What do you set against a phenylalanine that a protein leaves exposed on its surface? The target here, a DUF1659 domain-containing protein from Bacillota, offers one: Phe32, on a strand. Beside it lie Ile35, in a loop, and a helix that presents Asn43, Leu44, Thr46, Ala47, Thr50, Ile51 and Leu54. The patch is largely greasy, with polar groups at one end and a positive charge at Lys30 and at Lys36.

Target sequence: MAMENVKEKLALKLELDGGMVNGKQKILSKTFSQIKTTADDGNLHTAAKTIANLQQKSLLKVQKVETTTLINQ

The binder is a nanobody, numbered sequentially along the chain shown.

Starting design: QVQLVESGGGLVQPGGSLRLSCVASGFTDKFNALNWFRQAPGKEREFVAGVIYDIDITYYADSVKGRFTVSRDDAKNTVYLQMNSLKPEDTGVYYCKRSDIYTGSFLWGQGTQVTVSS

Co-folded model of the target and the binder:
Amino acid sequence: MAMENVKEKLALKLELDGGMVNGKQKILSKTFSQIKTTADDGNLHTAAKTIANLQQKSLLKVQKVETTTLINQ
Amino acid sequence: QVQLVESGGGLVQPGGSLRLSCVASGFTDKFNALNWFRQAPGKEREFVAGVIYDIDITYYADSVKGRFTVSRDDAKNTVYLQMNSLKPEDTGVYYCKRSDIYTGSFLWGQGTQVTVSS
């Protein structure tokens, strides 16, 4: 019996440095949904760096969030 | 010969709409990103909105999010910037920049004037 997994969704999440606000570091989160599930991790990270640079903010964290449906055939 | 040509600028009242076009000719395969920038008199060029083709992500400066939309027509080698709910602060010369985000190669267009005034 073989499992058949279906990648349903992929999202790219960025955490950007928002600077100091009232003496505390502000973390800005940006999420890009509906990315093709076949996207290469290297390309995703390069895109995240590019977007952060355009926002003129330091990139603190890059996450790939996948949703996969598990199907038992 | 490789060229980027912006068009669609003009004079519009606050609250109005314009659609800018950036048409590329002479090549397309190397450049995987297009970004719109604008420059008001006496200020530096600032990022407005963009797209990275190969992962199909669009992204926006906070000042235009919800009002501007990037779209594309790959058959025509064109990227559009739909600008709605225009404000006087949106006045400036709008440029498209095509680039390869992996190598850093880039090309600027010549710009199109957008004026938002009563």

In the starting model, the binder's Ile57 and Tyr59 cover the target's Phe32, Ile55 meets Leu44, and Ile52 and Ile101 reach Ala47. Framework residues Phe37 and Phe47 rest against Leu54. Nothing here has been tested at the bench: structures and outcomes alike are computed predictions, not measurements. We change the binder, compare each design with the best so far, which we call the template, and ask what happens.

Begin in CDR1, near the target's Leu54. What does a negative charge do there, in the mutation Asn35Asp?

Result: the design is a poorer predicted binder, and the template stays. Asn35 makes only light contact with the target's Leu54. With Asp35 the model no longer places the binder reliably, so no new contacts can be read. A likely reason is that a charge sits poorly beside a greasy leucine.

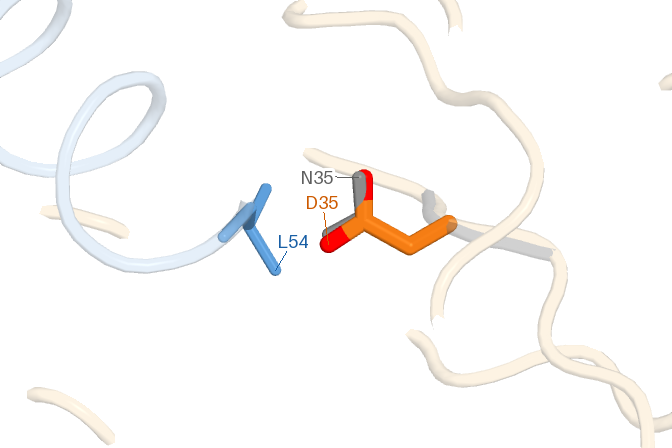
Asn35Asp laid onto the earlier design's pose, with the old side chain gray, the new one orange and the target's Leu54 blue. Each close-up shows one of several predicted models, with close polar atoms joined by dashes; the text follows the consensus of the predictions, so the two can differ.

Now CDR2, facing the target's Phe32. What if two neighbors become charged together, Ile57Glu and Thr58Arg?

Result: predicted affinity falls sharply, and the template is kept. Ile57 had been packed against the target's Phe32 and Ile35, while Thr58 only grazed Phe32. With both changed, the pose is lost. Charge in place of grease at 57 probably hurts, but the pair cannot tell us how much each mutation contributes.

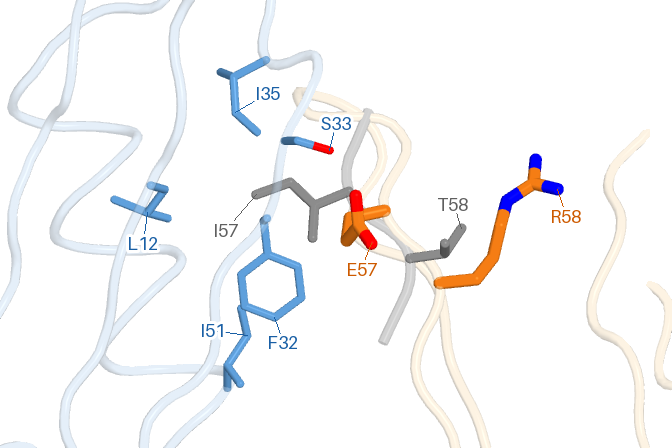
Ile57Glu and Thr58Arg near the target's Phe32, Ile35 and Ile51.

Can two side chains of the same size and greasiness differ? Consider Ile55Leu, in CDR2 opposite the target's Leu44.

Result: the modelled interface improves, and this design becomes the new template. Yet the listed contact is unchanged: Ile55 packs against the target's Leu44, and so does Leu55. The gain may come from a better fit of the leucine shape, but the contacts alone do not show it.

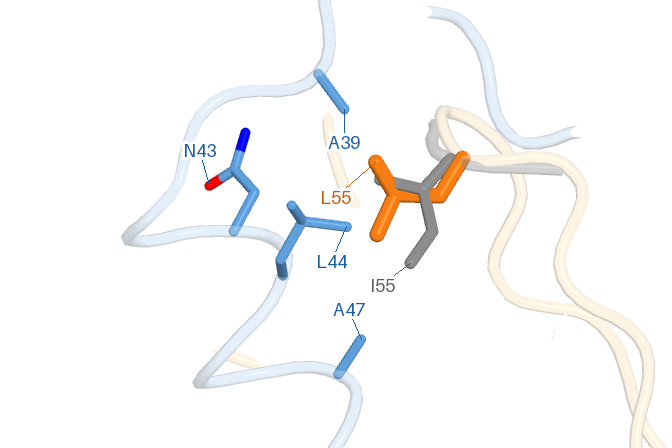
Ile55Leu beside the target's Leu44, Asn43 and Ala47.

What if position 55 goes back while CDR3 loses a polar aromatic, in Leu55Ile with Tyr102Leu?

Result: this design scores below the template, which remains in place. Ile55 touches the target's Leu44 and adds Ile35. Tyr102 had hydrogen bonds to the backbone of the target's Gly42 and Asn43 and to the Asn43 side chain, and packed on Asn43 and Thr46; Leu102 keeps only the packing on Asn43. Leucine cannot replace those side-chain hydrogen bonds, which may explain part of the loss, though the two mutations are not separated.

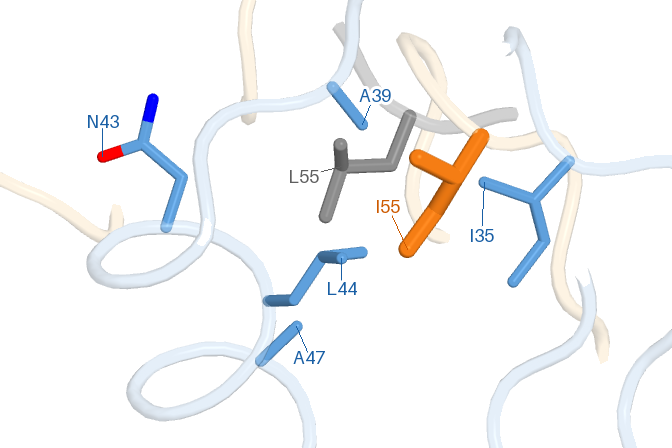
Leu55Ile near the target's Ile35, Asn43 and Leu44.

How much of the side chain at 55 is needed? Try Leu55Ala.

Result: a large predicted loss; the template does not change. Leu55 covers the target's Leu44, whereas the alanine design has no dependable pose. Alanine is probably too small to fill the space that leucine occupies.

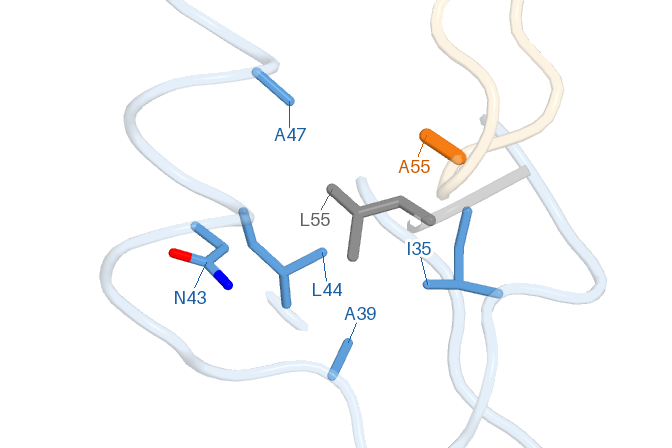
Leu55Ala near the target's Leu44, Asn43 and Ala47.

Next, one side chain grows and another shrinks: Phe31Trp in CDR1 and Ile57Val in CDR2. Does the site accept the exchange?

Result: the modelled interface deteriorates badly, and the template holds. Phe31 had packed on the target's Asn43, and Ile57 on Phe32 and Ile35; afterward neither contact can be placed with confidence. Tryptophan is bulkier and valine smaller than what they replace, but we cannot say which change is responsible.

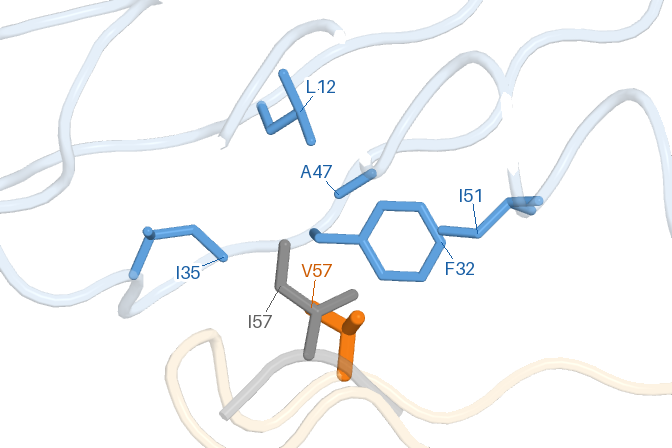
Ile57Val near the target's Phe32, Ile35 and Ile51.

Can a positive, flexible side chain stand in for a tyrosine? The mutations are Thr58Met in CDR2 and Tyr102Lys in CDR3.

Result: here is a better predicted binder, and it becomes the template. Met58, like Thr58, only skims the target's Phe32. Lys102 gives up Tyr102's packing and its hydrogen bonds to the backbone of Gly42 and Asn43, but keeps one to the target's Asn43 side chain. Fewer contacts accompany a better result, and the contacts do not explain why; nor is the gain assigned to either mutation.

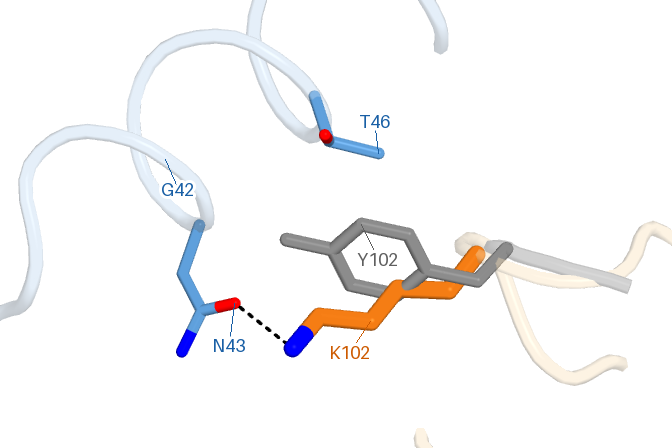
Tyr102Lys near the target's Gly42, Asn43 and Thr46.

Return to the target's Phe32. Could a small side chain with a hydroxyl serve at 57, as in Ile57Thr?

Result: predicted affinity drops a long way, leaving the template as it was. Ile57 packs on the target's Phe32 and Ile35; with Thr57 the model cannot settle on a pose. Threonine is smaller and more polar than isoleucine, which likely weakens the cover over this greasy pair.

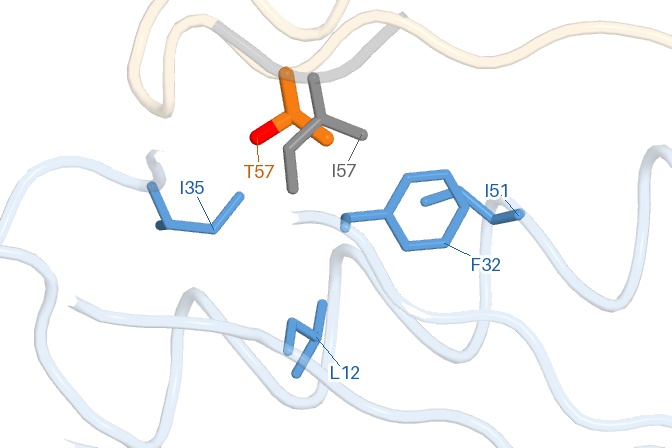
Ile57Thr near the target's Phe32, Ile35 and Ile51.

And an amide at the same place, Ile57Asn?

Result: the design scores far below the template, which stays. This time a contact remains: Asn57 still packs on the target's Phe32 but loses Ile35, and Lys102's hydrogen bond to Asn43 disappears too. A polar amide is probably a weak partner for greasy neighbors.

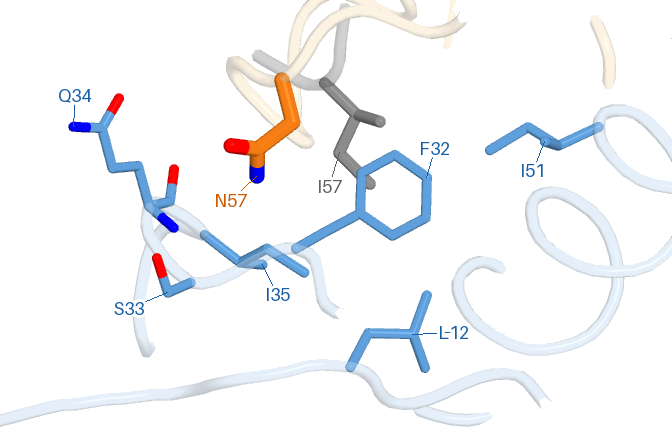
Ile57Asn near the target's Phe32, Ile35 and Ile51.

What if position 57 stays greasy but changes shape, with Ile57Leu and Met58Ile together?

Result: there is essentially no predicted change, so the template is retained. Leu57 holds the target's Phe32 and Ile35 and adds Ile51, while Ile58 still only brushes Phe32. Leu55 gains packing on the target's Ala39 and Asn43, and a backbone-to-backbone hydrogen bond with Lys36. Against that, Ile52 loses Ile51, and the like-charge closeness of the binder's Lys65 to the target's Lys30 goes. Extra contacts need not bring a gain.

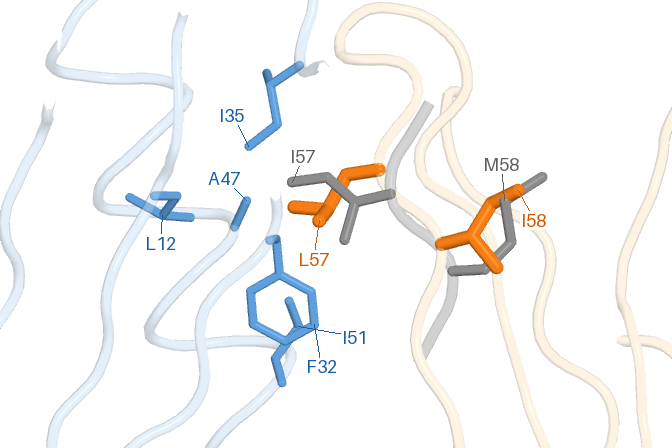
Ile57Leu and Met58Ile near the target's Phe32, Ile35 and Ile51.

Now CDR3, over the helix. Would an aromatic ring do better there, as in Ile101Tyr?

Result: the outcome is a predicted loss, and the template survives. Ile101 packs on the target's Thr46, Ala47 and Thr50; Tyr101 keeps the first two and loses Thr50. The larger, more polar side chain may fit less well.

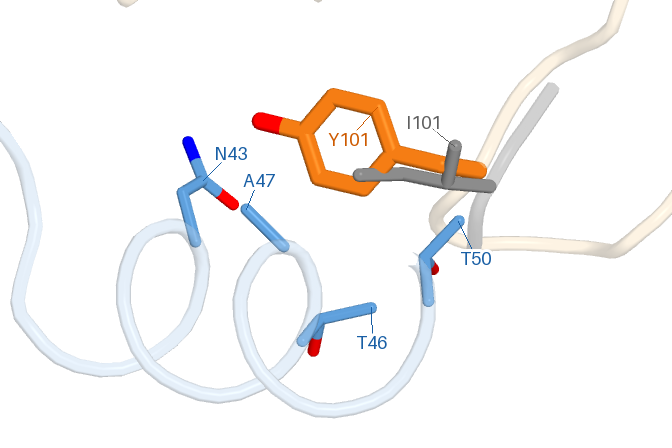
Ile101Tyr near the target's Thr46, Ala47 and Thr50.

Is a longer, flexible greasy chain welcome against Phe32? Ile57Met asks this.

Result: the design is a poorer predicted binder, so the template stands. Met57 keeps the target's Phe32 and Ile35 and even adds Leu12 and Ala47. The contacts therefore do not account for the loss; methionine's flexibility is one possible cost.

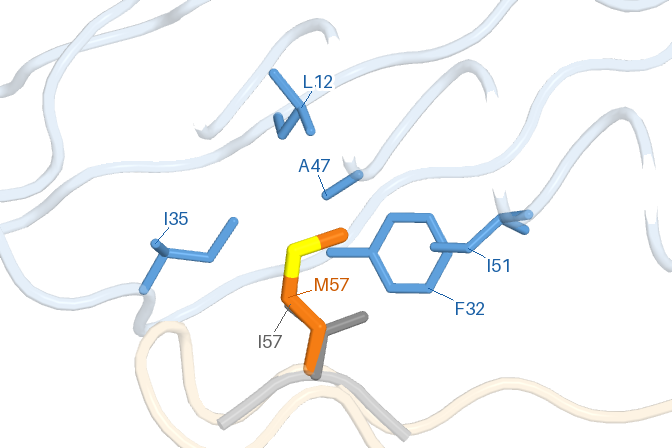
Ile57Met near the target's Leu12, Phe32, Ile35 and Ala47.

What does a positive charge do over the helix, in Ile101Arg?

Result: the modelled interface deteriorates, and we keep the template. Arg101 packs on the target's Thr46 and Thr50 and gains a hydrogen bond to Asn43, but loses Ala47. Asp54 also gains a bond to Asn43, while Lys102 loses its own. The new polar contacts apparently do not repay the loss of a greasy side chain.

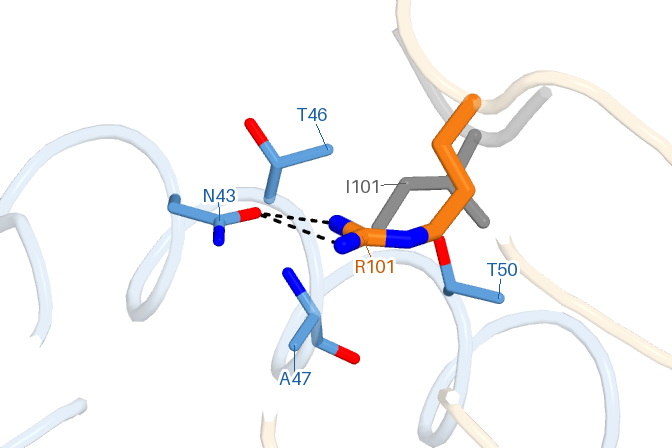
Ile101Arg near the target's Asn43, Thr46, Ala47 and Thr50.

Suppose one greasy position takes a ring and another is trimmed: Leu55Tyr with Ile101Val. What follows?

Result: predicted affinity falls heavily, and the template carries on. Leu55 had met the target's Leu44, and Ile101 had met Thr46, Ala47 and Thr50; the new model gives no trustworthy pose. Tyrosine may be too bulky at 55, but the effects of the two mutations remain tangled.

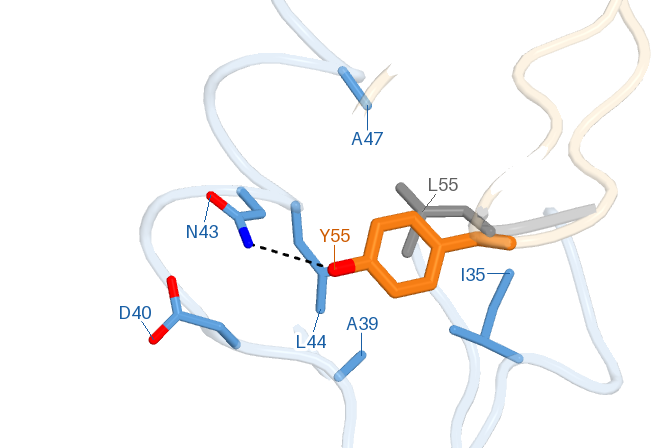
Leu55Tyr near the target's Ile35, Asn43 and Leu44.

What about a change of shape alone at that CDR3 position, Ile101Leu?

Result: a predicted gain, and this design is the new template. Surprisingly, Leu101 only lightly touches the target's Thr46 and Thr50, where Ile101 had packed on both and on Ala47. Elsewhere, Phe31 now packs on Thr46 and Asp54 forms a salt bridge with Lys36. Those gains may compensate, though that is an inference.

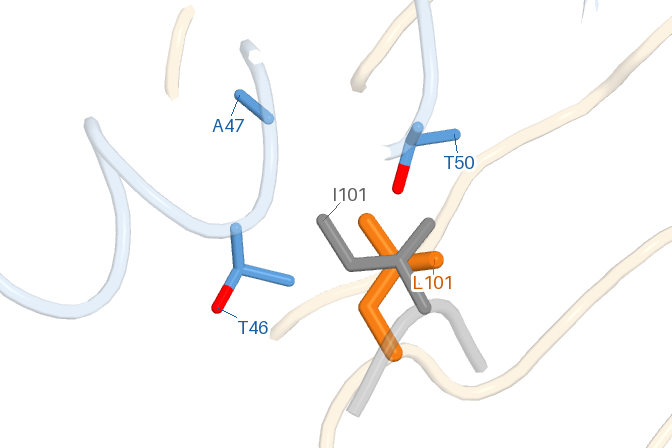
Ile101Leu near the target's Thr46, Ala47 and Thr50.

Do CDR2 residues at the edge of the contact matter? Take Tyr53Ser and Met58Thr together.

Result: the design scores level with the template, which we keep. Neither Tyr53 nor Ser53 has a steady contact with the target, and residue 58 only grazes Phe32 before and after. Little contact changes, which fits the flat outcome.

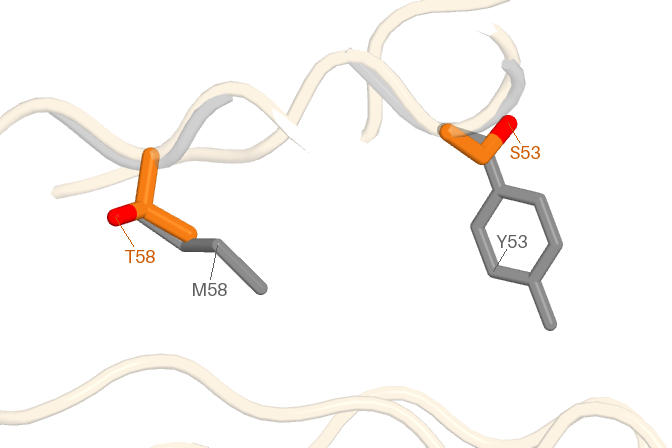
Tyr53Ser and Met58Thr, with no target residue close enough to be drawn.

Can a rigid residue replace the leucine at 55, as in Leu55Pro?

Result: this is a poorer predicted binder, and the template is unchanged. Pro55 still packs on the target's Leu44 and adds Ala47. Around it, Ile52 gains Thr50, Asp54 gains a hydrogen bond to Asn43, and Asp62 gains a salt bridge with Lys30. Lost are Phe31's packing on Thr46, Asp54's salt bridge with Lys36 and Lys102's hydrogen bond to Asn43. Proline's rigidity may disturb the loop.

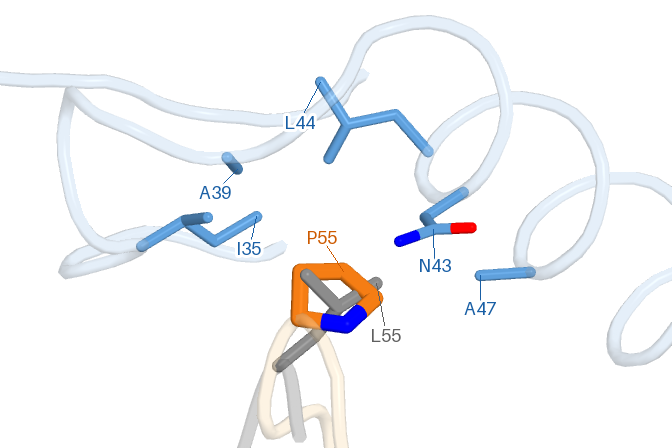
Leu55Pro near the target's Leu44, Ala47 and Asn43.

Finally, how much is the salt bridge worth? Asp54Gln removes the negative charge.

Result: the prediction barely moves, and the template stays. Asp54 pairs with the target's Lys36, while Gln54 has no steady contact. An exposed salt bridge often adds little, and that may be the case here.

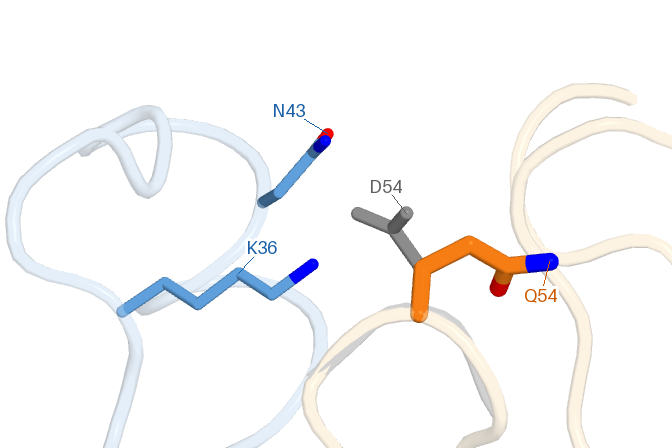
Asp54Gln near the target's Lys36 and Asn43.

The best design, then, is the template that came from Ile101Leu. It carries Ile55Leu, Thr58Met, Tyr102Lys and Ile101Leu, and is a far better predicted binder than the start.

Final design: QVQLVESGGGLVQPGGSLRLSCVASGFTDKFNALNWFRQAPGKEREFVAGVIYDLDIMYYADSVKGRFTVSRDDAKNTVYLQMNSLKPEDTGVYYCKRSDLKTGSFLWGQGTQVTVSS

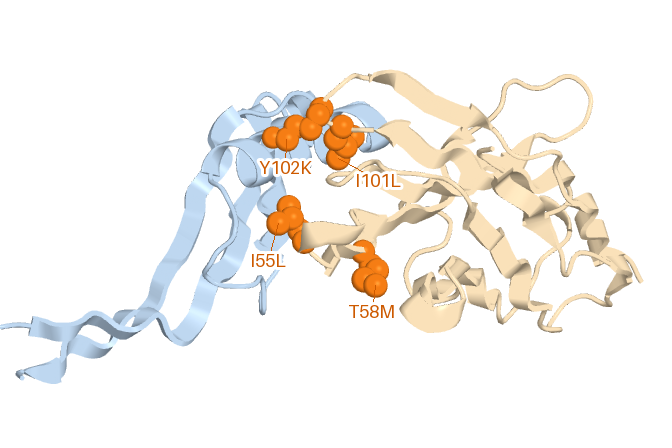
The whole final complex, with the target pale blue, the binder pale orange and the side chains that differ from the start shown as orange spheres.

What does this target want from a binder? At 57, against Phe32 and Ile35, the predictions favor a branched, greasy side chain: isoleucine serves, and leucine did as well alongside Met58Ile. Threonine and asparagine are predicted to cost a great deal, methionine less; glutamate and valine failed only in company. At 55, against Leu44, they favor leucine over isoleucine, alanine and proline, with tyrosine doubtful because it was paired. At 101, over Thr46 and Thr50, leucine is favored above isoleucine, and tyrosine and arginine fall below it; valine was never tried alone.

At 102, near Asn43, a side chain able to hydrogen bond seems useful, and lysine sits in the best design, but its own share is unproven. Phe37, Phe47 and Tyr59 cover Leu54, and Tyr60's backbone hydrogen bonds to Gln55; none was varied, so their importance is inferred only from contact. Avoid a negative charge at 35, and do not count on the salt bridge from 54. Above all, do not simply add contacts: in these predictions, the side chain that touches more is not always the one that scores above.